# A helical minibinder for a Simkania hemerythrin domain protein

A protein surface that mixes nonpolar patches with hydroxyls, amides and charges poses a chemical problem: a binder has to cover the greasy parts without stranding polar groups away from water. The target here, a hemerythrin domain-containing protein from Simkania, presents such a surface, built mostly from helices.

Target sequence, possibly one domain of the protein: MDKTLACLIDEIIQAHHEYLRQELPSILELLNKMVKLEGERQPKWNALKAVFIQFFIETNTHLTQEENLLFPMIRKIEEPISIVDLGQVQALVAILEKEHETLDALMIEMATLTKEIRVNQTGSSNAQIIFDKLHQLEIDMEIHAHKEDHVLFPQALSRSRKSNF

Starting binder, 70 residues with two helices: QSSISFDQLIKFRKALAKEAVEFLEVFADNYDDDDDDDDIEEFPEVAKLMFKAIKKKFLSLLKIVKKSKQ

Modelled complex:
């Protein structure tokens, strides 16, 4: 085991959660302005903003649960003689993994809407900034969810079983 | 001894409420007196969505705590 779960949690928070906390409000403000400027001529800007609001809300509750509930429990798994409720860890992980599917579906919906808007867009620099930020968000989400679903959560569940014996 | 208690759920709910306020403040800048009718209807609907998500999350976690009966 080359990296502790605590180190991986710190990496996830610093690389991904801080990025989301900074970028999501910035993207929403840009979408608000774009809807005012072009929303009547291109109604799909309103649809994109609506999906993004749902993504933002789901992300906020998701990150808050991880940082305040699951991650502290995972850190305790690595403490000597830890007593961690395996059933709660499993239940929290199951909720969060299902939410990753919801977030991915919302990201796919946003990607579809941006492609449709882009077909009818004549190179507005404000629109391109939004498209670039949403693309970076998609890249970040893939890396972020992979670290959680395929590294952190499986290892936390494996070690939780050992700690309880 | 490390399990989620009702006290931790209360602190978590306060953390969610803080995130909700910060999220809704983005919309507060869009609802000043200078804006037209389109902005008025959006803020209540977004607030409903945010509090619905908070309620759903809290209720799902409350079930986890109750099943543990700790």

All structures and effects come from computational modelling, and none has been confirmed by experiment. Each trial makes one or more substitutions in the template, the best binder so far, and is compared with it. Substitutions always refer to binder residues.

## The N-terminal loop

Trial 1 makes I4T. The binder's I4 lies against target L69, M73, Q88 and L92, and its backbone hydrogen-bonds to Q88. Computed binding goes down, so isoleucine stays. Threonine only grazes target K76, and the binder's S2 loses its hold on target I83, V84 and D85, although binder L9 now reaches target L69. A smaller, more polar side chain probably cannot anchor the loop in this largely nonpolar patch.

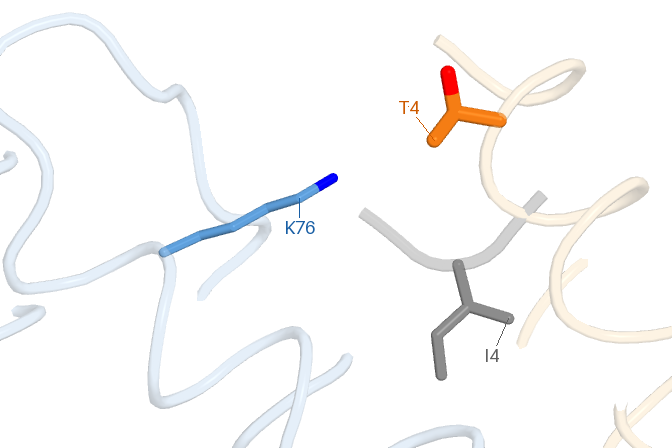
I4T near target K76, with the old binder laid onto the new pose; in close-ups the old side chain is gray, the new one orange and target residues blue. The close-ups each come from a single predicted structure, whose polar contacts are dashed; some don't hold up in repeat predictions, and the text doesn't count them.

Trial 2, Q1S, shortens a terminal residue that just brushes target I83. Computed binding holds level, and the template is unchanged. Serine makes the same faint contact, suggesting that this side chain contributes little.

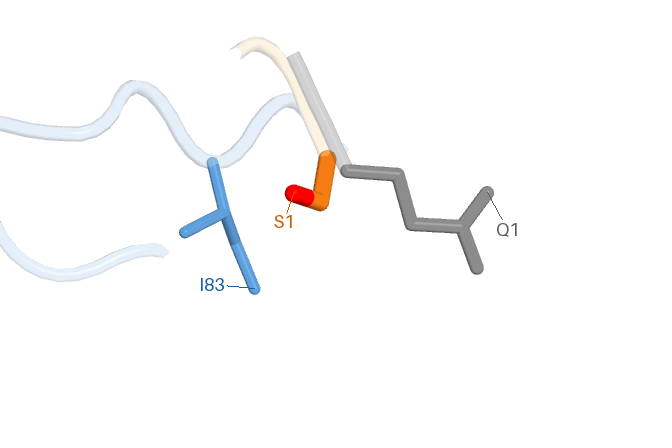
Q1S beside target I83.

## Helix 1

In trial 3, N30Q lengthens an amide that rests against target N32. It is expected neither to help nor to hurt and is not kept. Glutamine reaches target E29, hydrogen-bonds to N32 and makes a backbone hydrogen bond with K36, while the binder's D39 loses its salt bridge to K36. The gains and the loss may cancel.

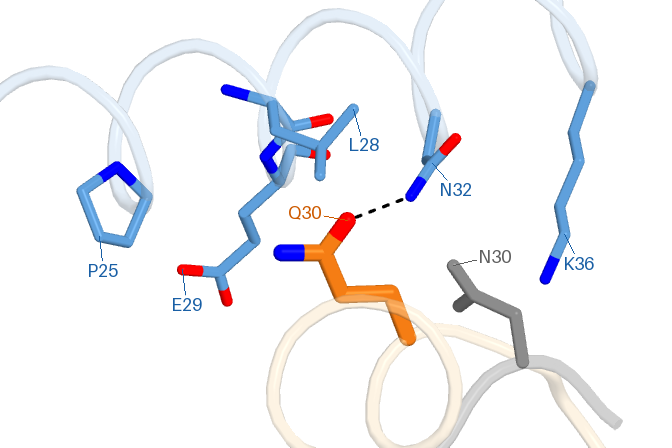
N30Q among target P25, L28, E29, N32 and K36.

Trial 4 pairs F12L with L16Y. The binder's F12 covers target T64, Q65 and L69, and its L16 covers T61 and T64. Computed binding hardly moves, so both original residues remain. Leucine at 12 reaches only T64, while tyrosine at 16 keeps both threonines. The binder's K57 trades target Q65 for a salt bridge with E58, and its S2 loses a backbone bond to target D85. The larger residue may compensate for the smaller, but the pair cannot establish that.

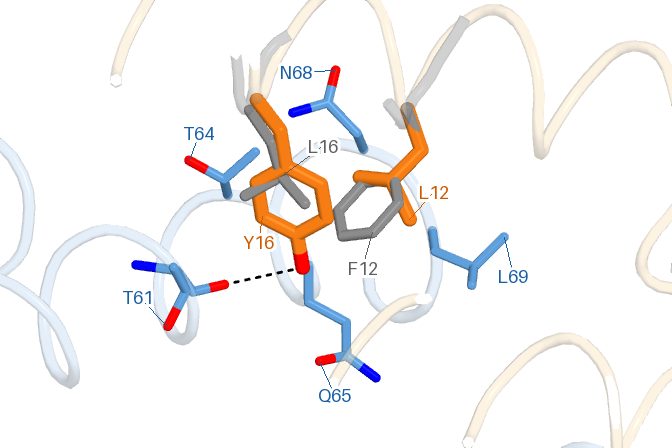
F12L and L16Y with target T61, T64, Q65, N68 and L69.

Trial 5 is F23H, at a ring that sits against target F56 and I57. The substitution is expected to hurt and is dropped. Histidine keeps F56 and hydrogen-bonds to target N60, but leaves I57. The binder's V26 and V46 also lose target L28 and I53, respectively, while its E19 gains a hydrogen bond to target T64. The new polar bonds apparently do not repay the lost nonpolar contact.

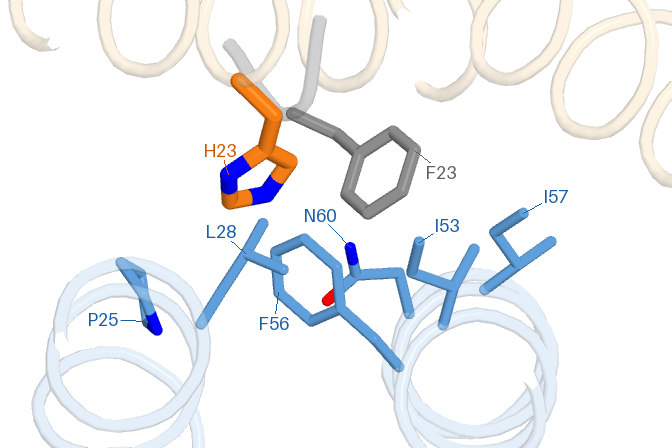
F23H with target L28, I53, F56, I57 and N60.

Trial 6 combines E19P and V26T. In the template, binder E19 forms a salt bridge with target R21, and binder V26 touches target L28. Computed binding goes down sharply, and neither is adopted. Proline meets target N60, threonine finds no lasting partner, and the binder's F23 picks up L28. Proline lacks the backbone NH that a helix needs and may distort helix 1, though the lost charge or the more polar residue at 26 could also matter.

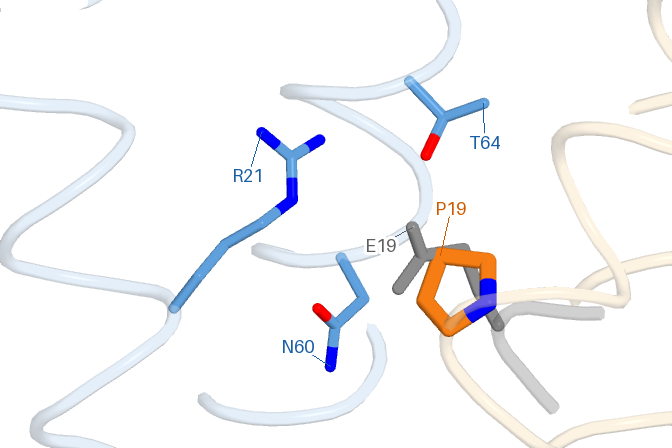
E19P near target R21, N60 and T64.

## Polar contacts and the helix faces

Trial 7, S3A, removes a hydroxyl from a loop residue lying against target D85. No real change in binding is predicted, and serine stays. Alanine only skims target D85 and Q88, so the serine contact seems dispensable.

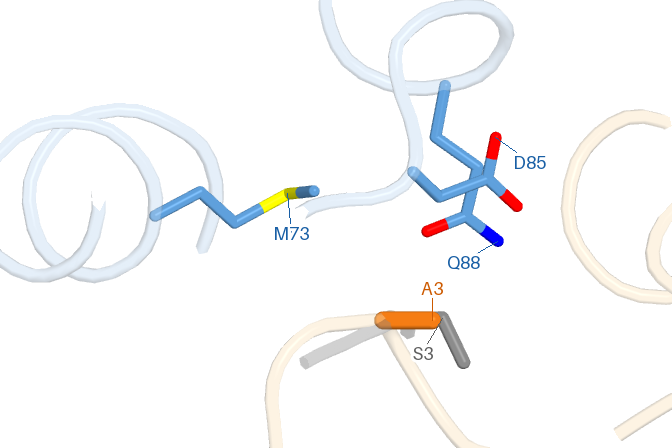
S3A near target M73, D85 and Q88.

Trial 8 makes D39S in helix 2, where the aspartate pairs with target K36. Computed binding is about the same, leaving the template as it is. Serine has no consistent contact with the target. Salt bridges exposed to water often contribute little, which may be the case here.

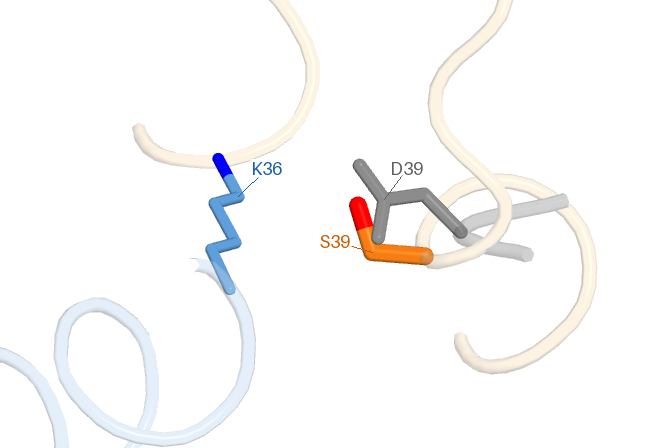
D39S near target K36.

Trial 9 brings together L16Q and D35E. The binder's L16 lies over target T61 and T64, while its D35, in the connecting loop, is at the fringe of target K36. The pair is expected to hurt badly and is discarded. Modelling yields no reliable placement of the binder, so new contacts cannot be described. Position 16 is the likelier cause, since leucine and tyrosine both offer the threonine methyl groups a broad surface that glutamine lacks, but it is not tested alone.

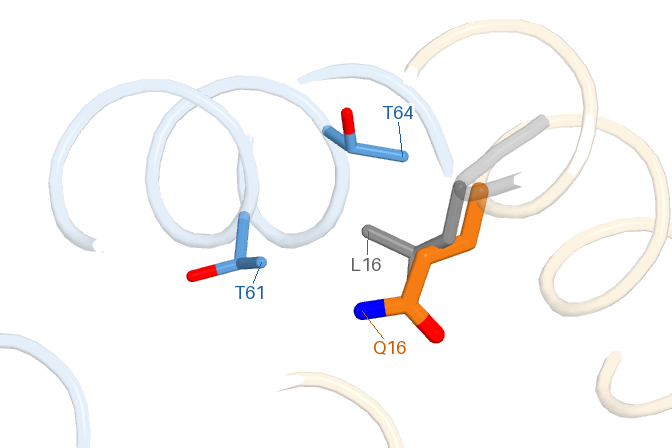
L16Q with target T61 and T64.

In trial 10, S68Q replaces a serine that touches target Q88 and hydrogen-bonds to it. The effect on computed binding is negligible, so serine remains. Glutamine keeps the hydrogen bond without the close packing, suggesting that either polar residue can serve.

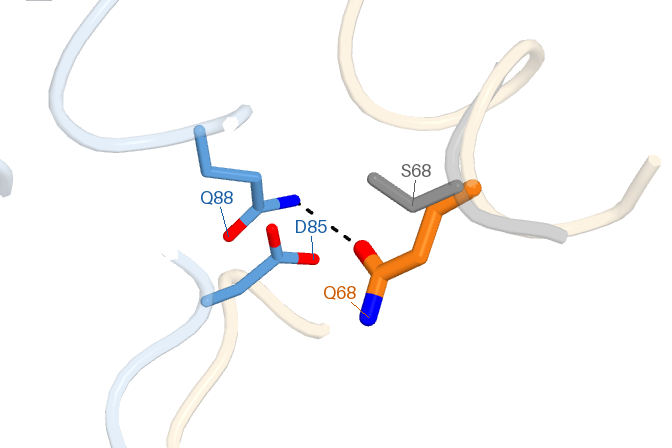
S68Q with target D85 and Q88.

Trial 11, L49M, alters a helix 2 residue in marginal contact with target I57. Computed binding stays level, and leucine is retained. Methionine settles against target Q54 and I57; the contacts do not explain why this brings no gain.

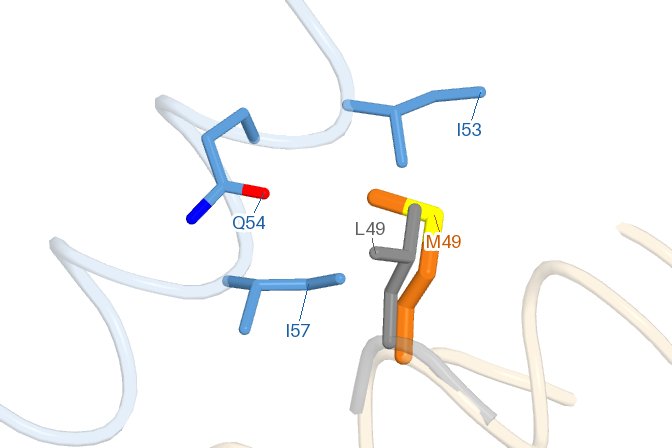
L49M with target I53, Q54 and I57.

Trial 12 makes L16K and E19A, changing both the residue over target T61 and T64 and the partner of target R21. Down goes computed binding, by a wide margin, and the template stands. The modelled complex is too uncertain to read for contacts. As in trial 9, a flexible polar side chain at 16 may suit the threonines poorly, although removing the glutamate could share the blame.

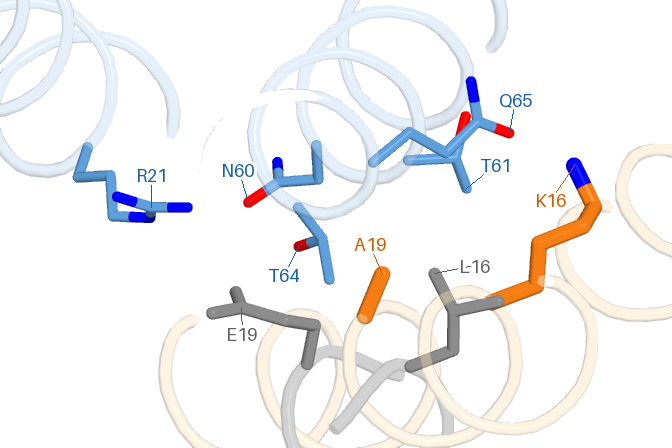
L16K and E19A with target R21, N60, T61, T64 and Q65.

Trial 13 moves an aromatic ring along helix 1 with F23L and V26F. The binder's F23 contacts target F56 and I57, and its V26 contacts L28. This is expected to hurt, so neither substitution is carried forward. Leucine holds F56 but not I57, while the new phenylalanine spreads over target P25, L28 and E29, and binder E19 gains contact and a hydrogen bond with target T64. Leucine and histidine at 23 both fall short of I57, which points to phenylalanine as the better fit, though V26F may have its own cost.

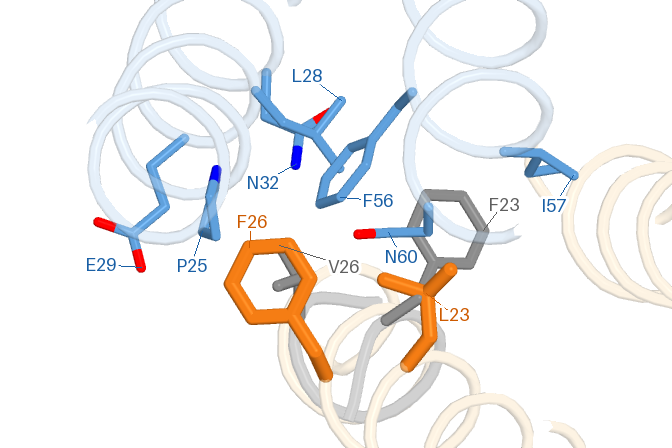
F23L and V26F with target P25, L28, E29, F56 and I57.

## The terminal loop and helix 2

Trial 14 pairs S2G with I4L. The binder's S2 touches target V84 and makes backbone hydrogen bonds with I83 and D85; its I4 lies among target L69, M73, Q88 and L92. Computed binding goes up, and the double substitution becomes the template. Glycine keeps only the D85 bond, and leucine keeps L69 and the backbone bond to Q88. With less contact than before, the gain has no obvious explanation. A more flexible loop may seat a still nonpolar residue more comfortably, but neither substitution can be credited alone.

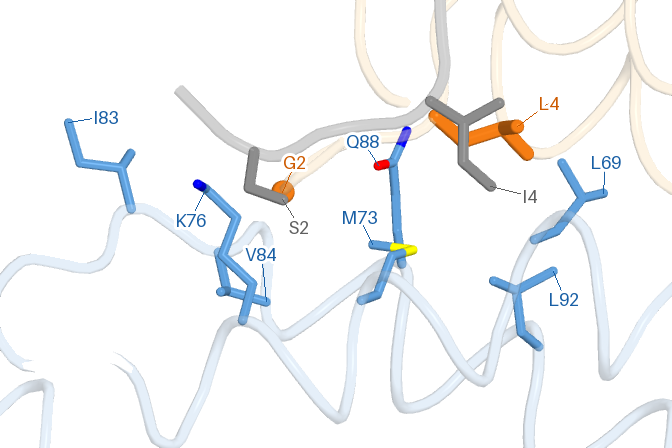
S2G and I4L with target L69, M73, I83, V84, Q88 and L92.

Trial 15, E42L, removes the charge that pairs with target K49. It is expected to make little difference and is not kept. Leucine lightly brushes target K49 and I53. On helix 1, F23 and V26 lose target I57 and L28, while E19 gains a hydrogen bond to target T64. This salt bridge, too, appears optional.

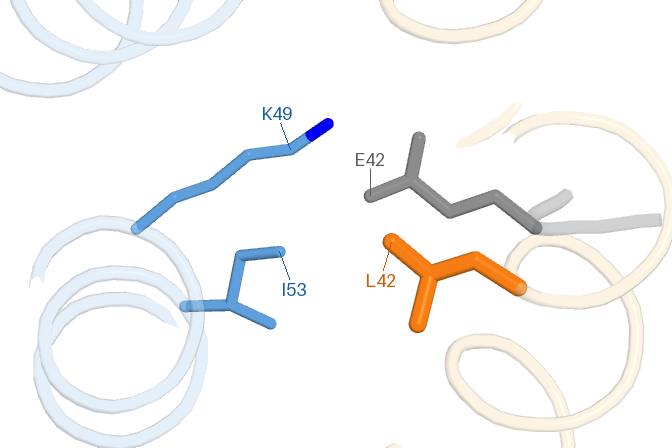
E42L near target K49 and I53.

Trial 16 makes K57R and V65L. The binder's K57 lies along target T61 and Q65, hydrogen-bonds to Q65 and pairs with E99; its V65 hardly reaches target Q88. Computed binding goes down, and both are set aside. Arginine forms salt bridges with target E58 and E99 and a hydrogen bond with T61, but abandons Q65. Leucine at 65 remains peripheral. The bulkier guanidinium may fit less well than lysine, although lost Q65 contact is an incomplete explanation, because trial 4 tolerates it.

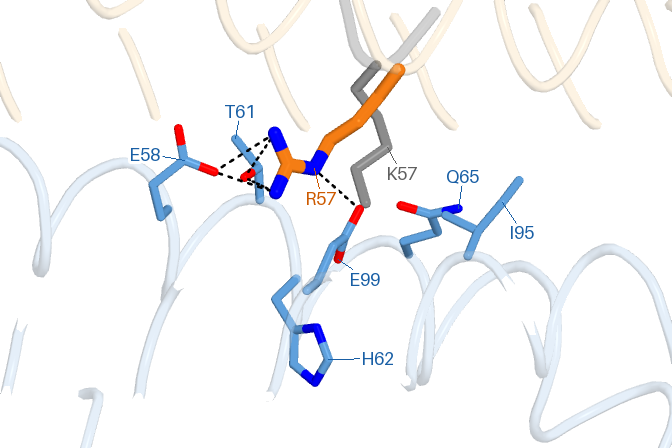
K57R among target E58, T61, Q65 and E99.

Trial 17 combines L4D and D34Q. The binder's L4 touches target L69 and bonds to Q88 through its backbone, and its D34 forms a salt bridge with target K36. The pair is expected to hurt severely and is rejected. Aspartate makes no persistent contact, while glutamine still lies against K36. The binder's G2 and S68 lose their hydrogen bonds to target D85 and Q88. Echoing I4T, the nonpolar patch probably excludes a polar residue at 4, though D34Q is not separated out.

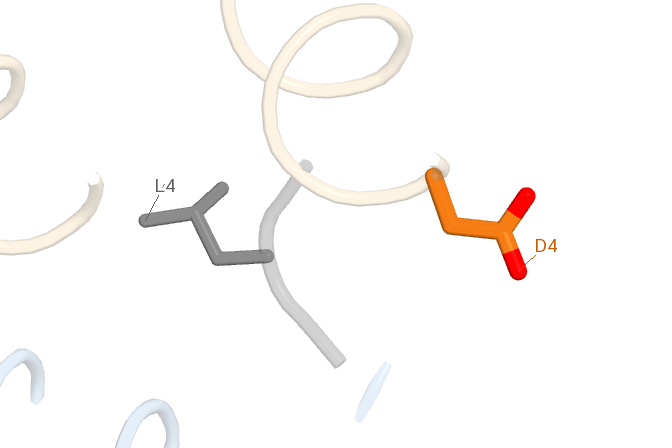
L4D, with the old binder laid onto the new pose and no target residue close enough to be drawn.

## Around target N60 and T64

Trial 18 is A15K, at a helix 1 alanine that scarcely reaches target T64 and N68. The substitution is expected to help and joins the template. Lysine lies against both residues, and binder E19 gains hydrogen bonds to target N60 and T64, while binder F23 and V26 lose target I57 and L28. No salt bridge to the target appears, so the long side chain probably helps by covering surface that alanine leaves open. It may also steady E19, one helical turn away.

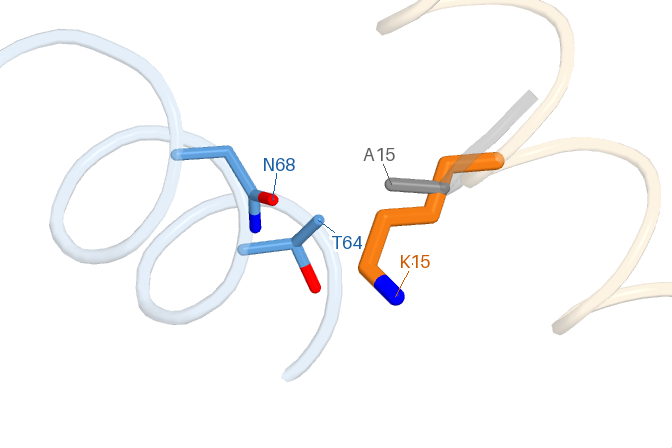
A15K with target T64 and N68.

Trial 19 makes M50Y, where the helix 2 methionine rests against target I57. Computed binding goes up, and tyrosine is carried forward. It keeps I57 and hydrogen-bonds to target N60, which binder E19 releases as it settles against target T64. The binder's L49 also closes on I57. Tyrosine likely suits this boundary because its ring covers nonpolar surface while its hydroxyl meets an amide.

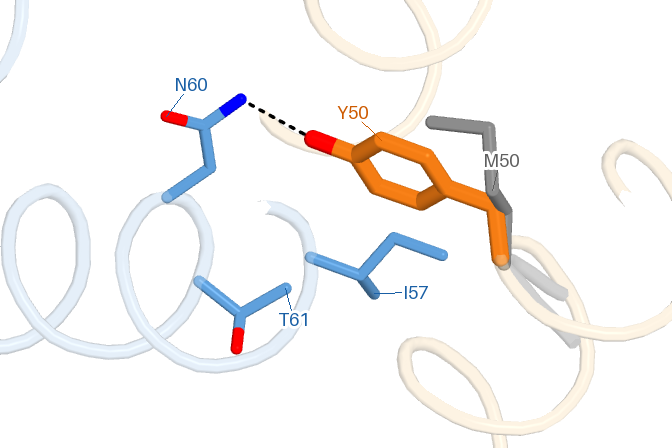
M50Y with target I57, N60 and T61.

## What the target wants from a binder

The best design carries S2G, I4L, A15K and M50Y. Its computed binding is far above that of the starting binder, and its interface is predicted with confidence.

Final sequence: QGSLSFDQLIKFRKKLAKEAVEFLEVFADNYDDDDDDDDIEEFPEVAKLYFKAIKKKFLSLLKIVKKSKQ

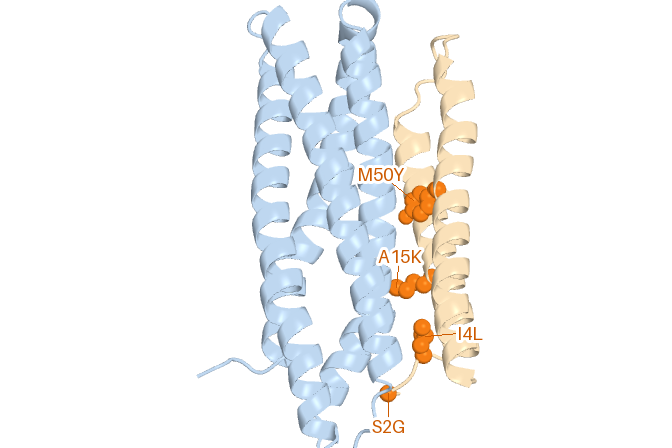
The final complex, with the target pale blue, the binder pale orange and side chains that differ from the start shown as orange spheres.

The predictions favor nonpolar anchors along the binder: leucine at 4 against target L69, accompanied by glycine at 2; leucine or possibly tyrosine at 16 over target T61 and T64; and phenylalanine at 23 against target L28, F56 and I57. Binder F12 also covers target T64 and L69, though it can shrink to leucine alongside L16Y. Binder F27, V46, L61 and I64 extend the modelled interface but are untested.

Where the surface turns polar, the predictions favor side chains that combine reach with a polar tip: lysine at 15 along target T64 and N68, tyrosine at 50 between target I57 and N60, and, less certainly, lysine at 57 toward target Q65 and E99. Binder positions 1, 3, 30, 39, 42, 49 and 68 accept the substitutions tried with little computed effect.

The predictions disfavor polar residues at 4 and histidine at 23. From paired substitutions, they also argue against glutamine or lysine at 16, proline at 19 and leucine at 23. An added hydrogen bond or salt bridge is not enough in itself; it appears most useful when the nonpolar anchors stay in place.